Engineer: The target is a GAF domain-containing protein from Gammaproteobacteria; GAF domains are a widespread family, often found in sensory and regulatory proteins. The sequence may be one domain of a longer protein.
Target sequence: MPFKQLANHQQDLTAELNAIAQQFGLHSLLIMESTPETMIVFAANQQPIYNAGDAGPKSVQPGCHELYCERVVDTQSPLLVADAAADEEWRGNEDLVKFGLGVYYGLPIMHRGEAIGTVCALNDKAFDFAEGEPSAIERLNQLKLRIEQLL
The binder is a 78-residue minibinder, and this is the first working design.
Starting binder sequence: DINFGRFGFFYDALEKVEEMIENGEEINIEQYLRFLKRALEFLEYMEKEEVKDEDELEAVRYLIKFTKKLIKKLEKMQ

Computed backbone of the complex, before any changes:
């Protein structure tokens, strides 16, 4: 329901994701929708892995490891994973195992007190999300607030 | 034709990369090469260690060849 309100902005939001990815050299910039059992890509920058409409199962399904964005939604809090391969909690994550995306920063998109999705970045190389002016964290926070204002 | 089954997402990604190259889209070649080389490592691991089913092996071997073709293509574009 809330993500239907964003549909008219998908192209503009995709352009912003591309701009952030290019500015910082980050592999993936995503806006994700959360449902009870899945995380759905609402928008993605230009990269080969994620396309709008793609869906990934949450860990409630047997044999499925917890998704990075699943944790962000469940905790309603930012998540930083600096090196998933070195973290026992995350080294079974499918984005890491399949694609080498072991670097993650994500923020919840809040609507009426609930986390309904995420704004996030994934990378295949070490990356300091806090470095620079503006930092990637600052840019992602700005995008999160922009999205929440459109809801 | 080949049934990619659980590897369908790799086939879709490889086709997307091939399409981008053929359409002349501007891409970050170094980043795409890292993705392809990682995909190749994963597929070769699956071929060697995990996949037992002959139909799945056919799919994985096809994807390995496809990945290698795209790597060579991108390396020539550097």
């Amino acid at each position: 329901m809330p993500f239907k309100q964003l549909a008219n902005h998908q192209q503009d939001l995709t352009a912003e994701l591309n701009a952030i990815a290019q500015q910082f050299g980050l592999h993936s910039l995503l806006i994700m929708e959360s449902t009870p059992e899945t995380m759905i890509v609402f928008a993605a920058n230009q990269q080969p892995i994620y396309n709008a409409g793609d869906a990934g199962p949450k860990s409630v399904q047997p044999g499925c490891h917890e998704l990075y964005c699943e944790r962000v939604v469940d905790t309603q809090s930012p998540l930083l994973v600096a090196d998933a391969a070195a973290d026992e909690e995350w080294r079974g994550n499918e984005d890491l195992v399949k694609f080498g995306l072991g670097v993650y920063y994500g923020l919840p998109i809040m609507h009426r007190g609930e986390a309904i999705g995420t704004v996030c970045a994934l990378n295949d190389k070490a990356f300091d999300f806090a470095e620079g002016e503006p930092s990637a964290i600052e840019r992602l926070n700005q995008l999160k607030l922009r999205i929440e204002q459109l809801l | 034709d080949i049934n990619f089954g659980r590897f369908g997402f790799f086939y879709d990604a490889l086709e997307k990369v091939e399409e981008m190259i053929e359409n002349g889209e501007e891409i970050n070649i170094e980043q795409y090469l890292r993705f392809l080389k990682r995909a190749l490592e994963f597929l070769e691991y699956m071929e060697k260690e995990e996949v037992k089913d002959e139909d799945e092996l056919e799919a994985v071997r096809y994807l390995i060849k496809f990945t290698k073709k795209l790597i060579k293509k991108l390396e020539k574009m550097q």
What does the site look like?

Analyst: It is a mixed surface. A short helical stretch, Leu96 to Phe99, runs into Gly100. Beside it lies a loop containing Gln46, Gln47, Pro48, Ile49 and Asn51, and around the edges are His27, Asp124 and Lys125. So greasy patches sit next to charged and polar groups.

Two binder helices cover it. On helix 1, Phe9 and Phe10 pack against the target's Lys98 and Phe99, while Lys16 and Val17 meet Pro48. Lys16 also hydrogen-bonds to the backbone of Gln47 and to Asn51. On helix 2, Gln31 meets His27, Tyr32 meets Pro48, Arg34 forms a salt bridge with Asp124, Phe35 fills the space between Pro48, Ile49 and Phe99, Arg38 lies along Phe99 and Gly100, and Phe42 covers Val97 and Lys98.

Every structure and every binding outcome discussed here is computed; none has been measured in a laboratory.

Engineer: The first trial is E26L, in the loop between the two binder helices. A charged side chain becomes a greasy one. What happens?

Analyst: E26L is predicted to bind far more weakly, so the working design stays as it is. Glu26 only grazes the target's Gln46 to begin with. With leucine there, the model finds no placement it can trust, so the new contacts can't be read. One possible reason is that a greasy side chain gains little beside a polar glutamine.

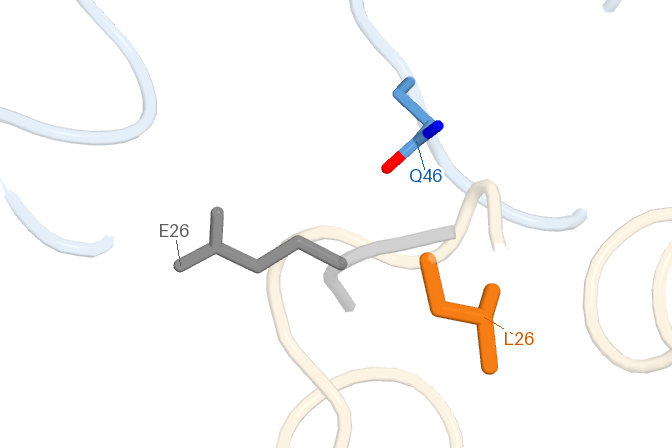
Close-up of E26L near the target's Gln46, with the old side chain in gray, the new one in orange and the target in blue. Each close-up shows one of several predicted models, with close polar atoms joined by dashes; only those that persist from model to model count as bonds in the text.

Engineer: The next trial pairs two replacements, K16T on helix 1 and R34I on helix 2. Both remove a positive charge.

Analyst: The pair comes out far behind in the prediction and is dropped. Before the change, Lys16 hydrogen-bonds to the Gln47 backbone and to Asn51 and rests on Pro48, while Arg34 pairs with Asp124 and packs along Lys125. Afterwards no reliable pose emerges. Isoleucine can't form a salt bridge, which may matter, but the trial doesn't show which replacement does the harm.

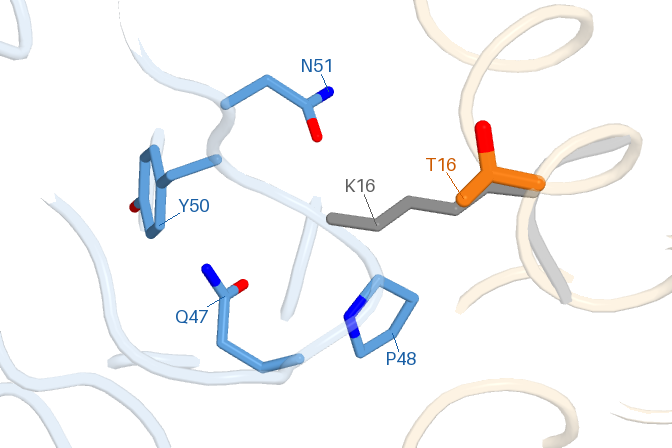
Close-up of K16T laid onto the earlier design's pose, with the target's Gln47, Pro48, Tyr50 and Asn51.

Engineer: Now E26V in the loop together with Y32W on helix 2, one aromatic ring exchanged for a larger one.

Analyst: Together they are predicted to bind more weakly, and the working design is unchanged. Trp32 still packs on Pro48, as Tyr32 does. Val26 loses even the slight touch on Gln46. That loss looks too small to explain the result, and the two replacements can't be separated here.

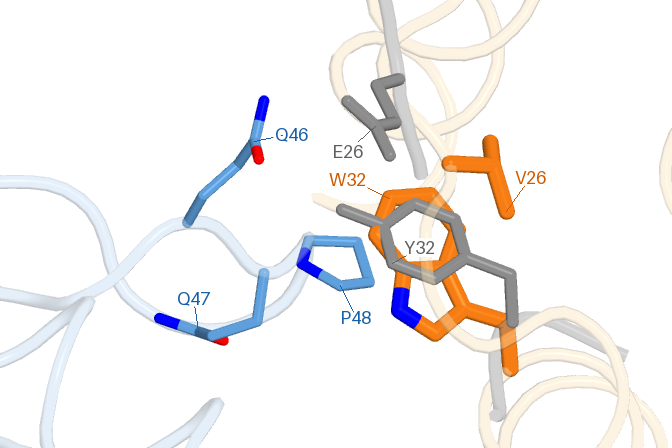
Close-up of Y32W and E26V with the target's Gln46, Gln47 and Pro48.

Engineer: V17A comes next, on helix 1. It stays nonpolar but gets smaller.

Analyst: The prediction falls sharply: V17A binds far more weakly in the model, and Val17 is kept. Valine packs on Pro48, whereas the alanine version yields no dependable pose. The likely reason is size, since alanine has less greasy surface to offer the proline.

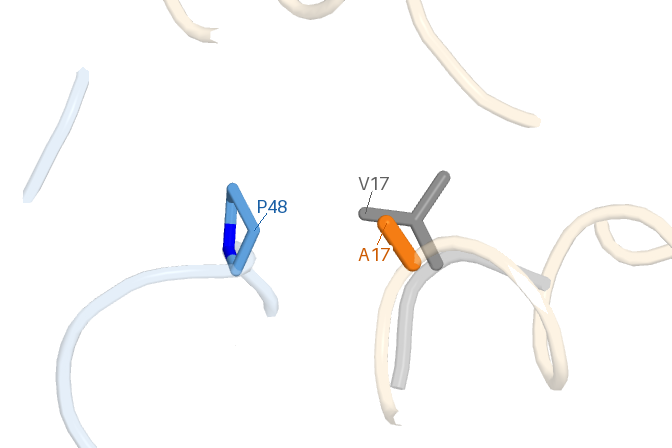
Close-up of V17A with the target's Pro48.

Engineer: Back to the loop, with E25H. Histidine replaces a negative charge.

Analyst: This one comes out behind, though not as badly as V17A, and it isn't carried forward. Glu25 makes only marginal contact with Gln46, and His25 makes no lasting contact with the target. The contacts alone don't account for the drop.

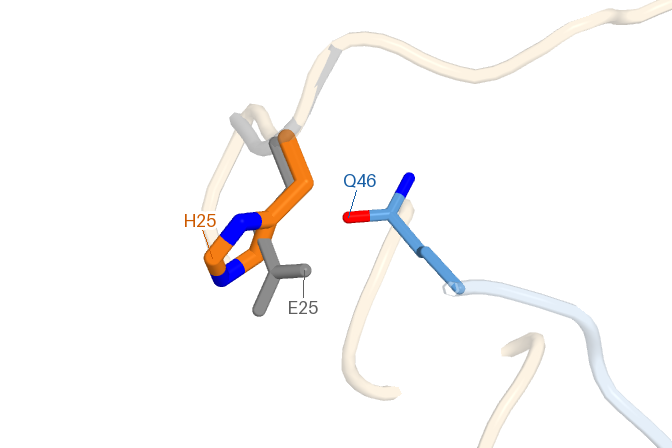
Close-up of E25H with the target's Gln46.

Engineer: F42R is on helix 2, where a greasy ring gives way to a long, charged chain.

Analyst: It is predicted to bind about as well as before, so the working design keeps Phe42. Arg42 still packs on Val97 and Lys98 and adds hydrogen bonds to their backbone. Against that, the binder's Phe10 loses its packing on Phe99. The gain and the loss may roughly cancel.

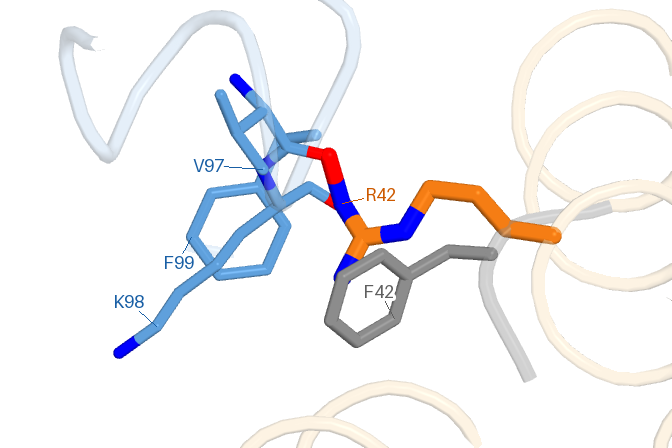
Close-up of F42R with the target's Val97, Lys98 and Phe99.

Engineer: F9M, at the start of helix 1, swaps a rigid ring for a flexible, still greasy chain.

Analyst: F9M comes out ahead in the prediction and joins the working design. Met9 packs on the same two residues as Phe9 did, Lys98 and Phe99. The contacts therefore don't say why it improves; methionine's flexibility may let it fit the pair better.

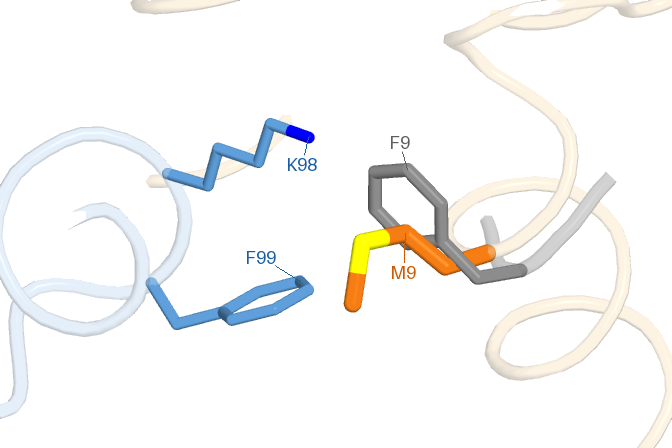
Close-up of F9M with the target's Lys98 and Phe99.

Engineer: With Met9 in place, position 42 is tried again, this time as F42Y. The ring stays and gains a hydroxyl.

Analyst: Tighter binding is predicted, and Tyr42 is carried forward. It keeps the packing on Val97 and Lys98. Elsewhere, the binder's Arg38 picks up a hydrogen bond to the backbone of Leu96. That new bond may contribute to the gain, while the ring preserves what phenylalanine already did.

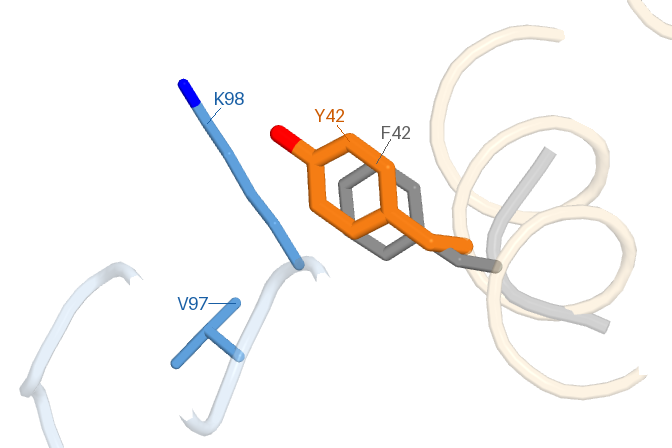
Close-up of F42Y with the target's Val97 and Lys98.

Engineer: R6W lies in the loop before helix 1. A charged residue becomes a large aromatic one.

Analyst: R6W is predicted to bind more weakly, and Arg6 stays. Neither side chain does more than brush Lys98, so the added bulk buys no real packing. Nothing in the contacts explains why the result is worse rather than level.

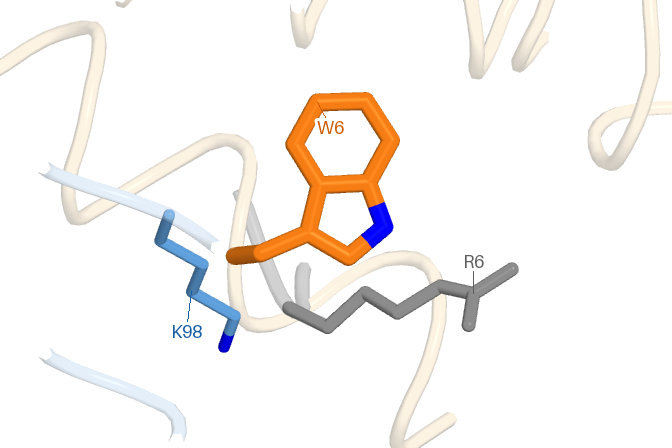
Close-up of R6W with the target's Lys98.

Engineer: Position 26 returns with E26K, which reverses the charge but keeps the side chain polar.

Analyst: The prediction is essentially level, so the working design holds on to Glu26. Lysine, like glutamate, has only a faint contact with Gln46. At such a lightly used position, the sign of the charge seems to matter little.

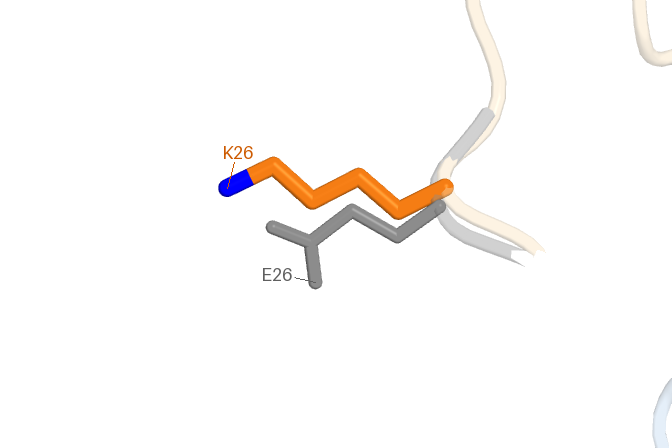
Close-up of E26K, with no target residue close enough to be drawn.

Engineer: Two replacements on helix 1 come together next: F10I, which trades a ring for a branched chain, and A13L, which adds bulk.

Analyst: The pair is predicted to bind far more weakly and goes no further. Ile10 keeps Phe99 but loses Lys98. Leu13 leaves Pro48, where Ala13 sat, for Ile49 and Phe99. Around them, Lys16 loses its packing on Pro48 and its bond to the Gln47 backbone, and Val17 also comes off Pro48. Gln31 gains a hydrogen bond to the His27 backbone and packing on Pro48, which evidently doesn't make up for this. The larger residue at 13 may push the helix off the proline, but the trial can't divide the blame.

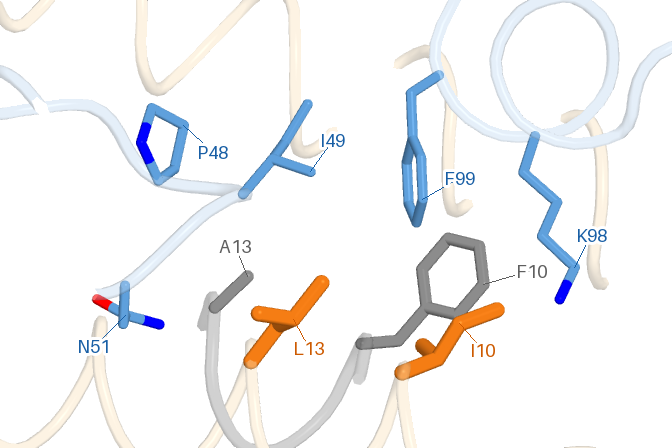
Close-up of A13L and F10I with the target's Pro48, Ile49, Asn51, Lys98 and Phe99.

Engineer: Now E26K again, combined with R38V on helix 2, which replaces a long charged chain with a short greasy one.

Analyst: This comes out far behind, and the working design remains as it was. Val38 still packs on Phe99 and Gly100 but can't make Arg38's hydrogen bond to the Leu96 backbone. Lys26 has no lasting contact, and the whole binder shifts in the model. Since E26K alone is about neutral on this same design, R38V is the likelier cause, perhaps through the lost hydrogen bond.

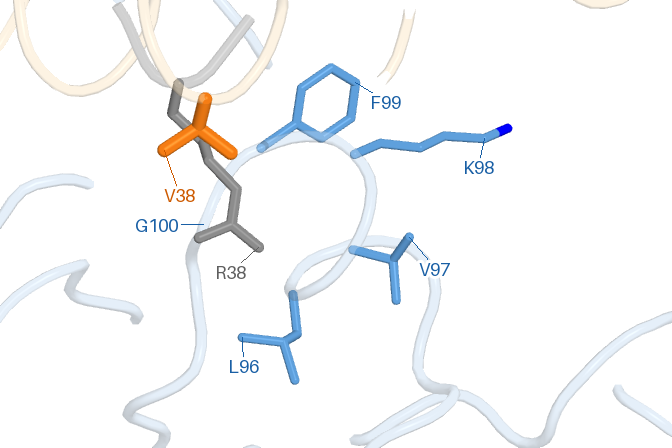
Close-up of R38V with the target's Leu96, Val97, Lys98, Phe99 and Gly100.

Engineer: E25L in the loop is paired with F35M in the middle of helix 2. One removes a charge, and the other exchanges a ring for a flexible chain.

Analyst: Together they come out ahead, and both enter the working design. Met35 holds the same three residues as Phe35: Pro48, Ile49 and Phe99. Leu25 only skims Gln46, where Glu25 had a hydrogen bond, and Lys16 loses its bond to the Gln47 backbone. In return, packing grows: Met9 on Lys98, Met20 on Gln47 and Ala39 on Phe99. The extra packing may outweigh the lost polar contacts, but which replacement earns the gain is unknown.

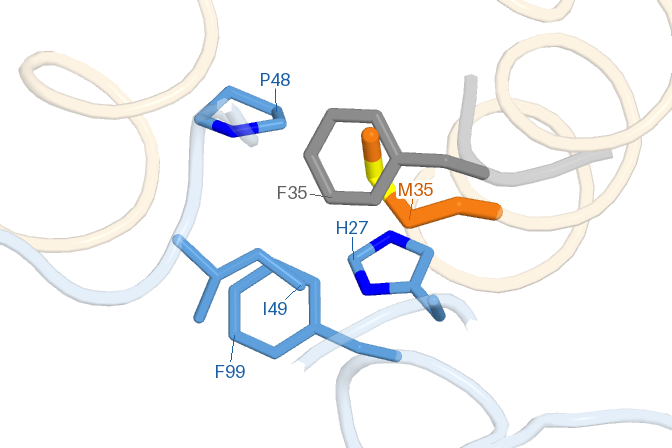
Close-up of F35M with the target's His27, Pro48, Ile49 and Phe99.

Engineer: A39Y puts a large ring with a hydroxyl on helix 2, in place of the small alanine.

Analyst: A39Y is predicted to bind far more weakly, so Ala39 stays. Tyr39 reaches both Ile49 and Phe99, where alanine touches only Phe99, yet Met9 loses its packing on Lys98. A new contact is no guarantee of a better interface, and these changes don't fully explain so large a drop.

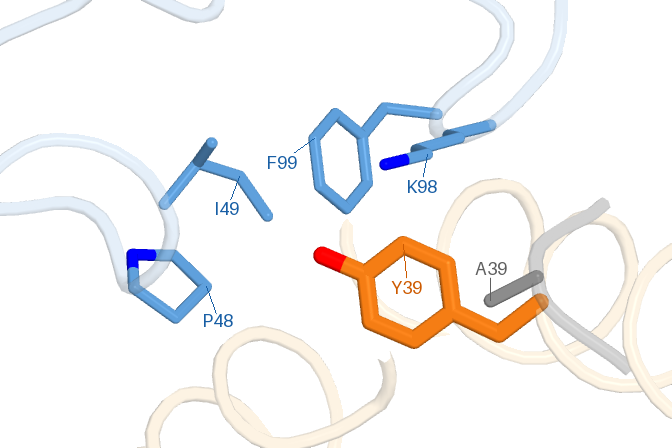
Close-up of A39Y with the target's Pro48, Ile49, Lys98 and Phe99.

Engineer: A39F offers nearly the same ring without the hydroxyl.

Analyst: It lands about level with the working design, which keeps alanine. Phe39 makes the same contacts as Tyr39, with Ile49 and Phe99, and Met9 again loses Lys98. Met20 also gives up Gln46, and Met35 gives up Phe99. Lys16, however, regains its bond to the Gln47 backbone and packs on Asn51. Bulk alone therefore can't explain the tyrosine result; the hydroxyl may be poorly placed in greasy surroundings.

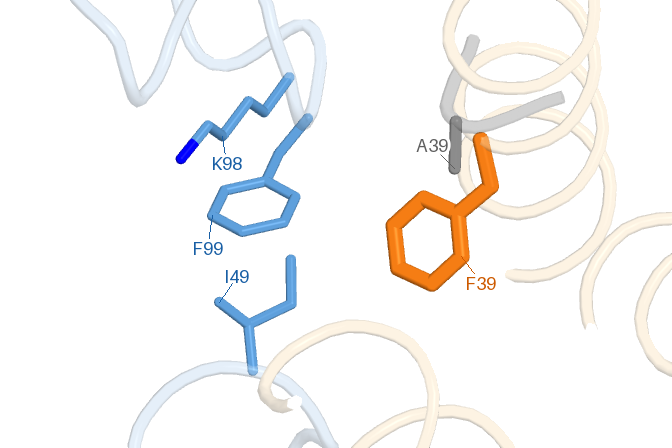
Close-up of A39F with the target's Ile49, Lys98 and Phe99.

Engineer: A39N keeps the side chain fairly small but makes it polar.

Analyst: The outcome is far weaker predicted binding, and alanine stays again. Ala39's packing on Phe99 has no readable replacement, because the model gives no trustworthy pose with asparagine. A polar group facing a greasy ring is a plausible cause.

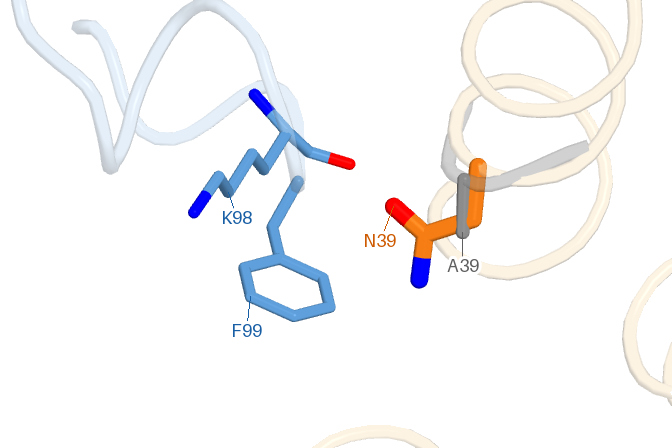
Close-up of A39N laid onto the earlier design's pose, with the target's Lys98 and Phe99.

Engineer: Y32N, on helix 2, removes an aromatic ring in favor of a small polar group.

Analyst: Y32N comes out behind, and Tyr32 is retained. Tyrosine packs on Pro48, while Asn32 hardly reaches it, and Met20 loses its packing on Gln47. Losing the ring's greasy surface against the proline probably accounts for some of the drop.

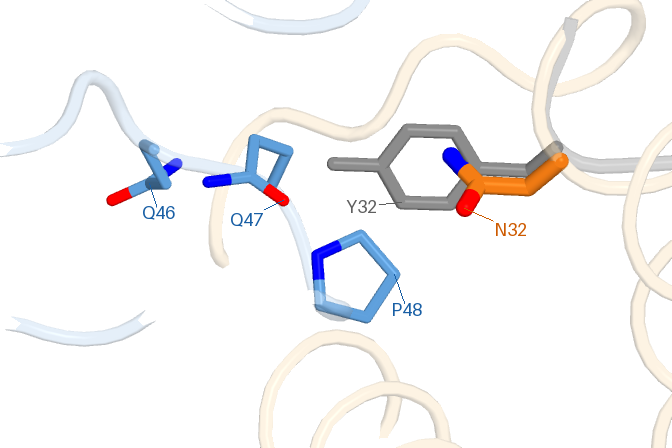
Close-up of Y32N with the target's Gln46, Gln47 and Pro48.

Engineer: Which design is the overall best, then?

Analyst: The one carrying F9M, F42Y, E25L and F35M. It is predicted to bind far more tightly than the starting design, and its modelled interface is confident.
Final binder sequence: DINFGRFGMFYDALEKVEEMIENGLEINIEQYLRMLKRALEYLEYMEKEEVKDEDELEAVRYLIKFTKKLIKKLEKMQ

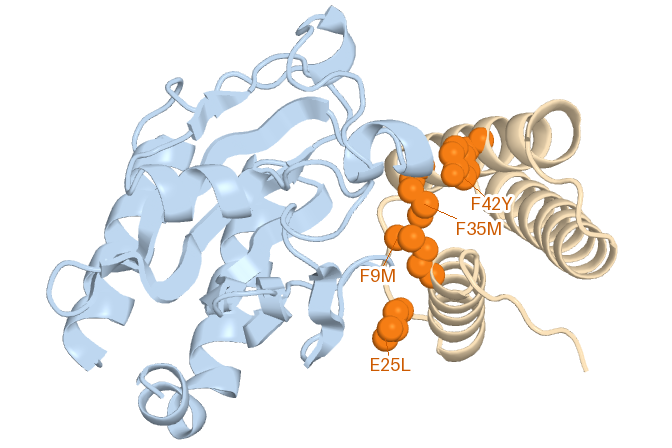
The whole final complex, with the target in pale blue, the binder in pale orange and the side chains that differ from the start as orange spheres.

Engineer: What does this target want from a binder?

Analyst: The predictions favor greasy packing on Pro48, Ile49 and Phe99, framed by a few well-placed polar contacts. Val17 should keep its size against Pro48, and Tyr32 its ring: asparagine does worse there, while tryptophan was tried only alongside E26V. Position 9 favors methionine over phenylalanine, and position 35 may too, although F35M came with E25L. Position 42 wants a side chain that covers Val97 and Lys98; tyrosine does best, and arginine merely matches phenylalanine.

Position 39, against Phe99, favors alanine. Phenylalanine is tolerated, but tyrosine and asparagine are best avoided. Arg38 appears worth keeping for its hydrogen bond to the Leu96 backbone. Lys16 and Arg34 are sensible to keep for their polar contacts, though they were only replaced together. Keeping Phe10 and Ala13 is also the cautious choice, for the same reason.

In the loop, position 26 accepts either charge, but leucine does badly and valine appears only in a losing pair. At 25, histidine does worse, and leucine is favored only in company with F35M. At position 6, a bulky tryptophan is one to avoid.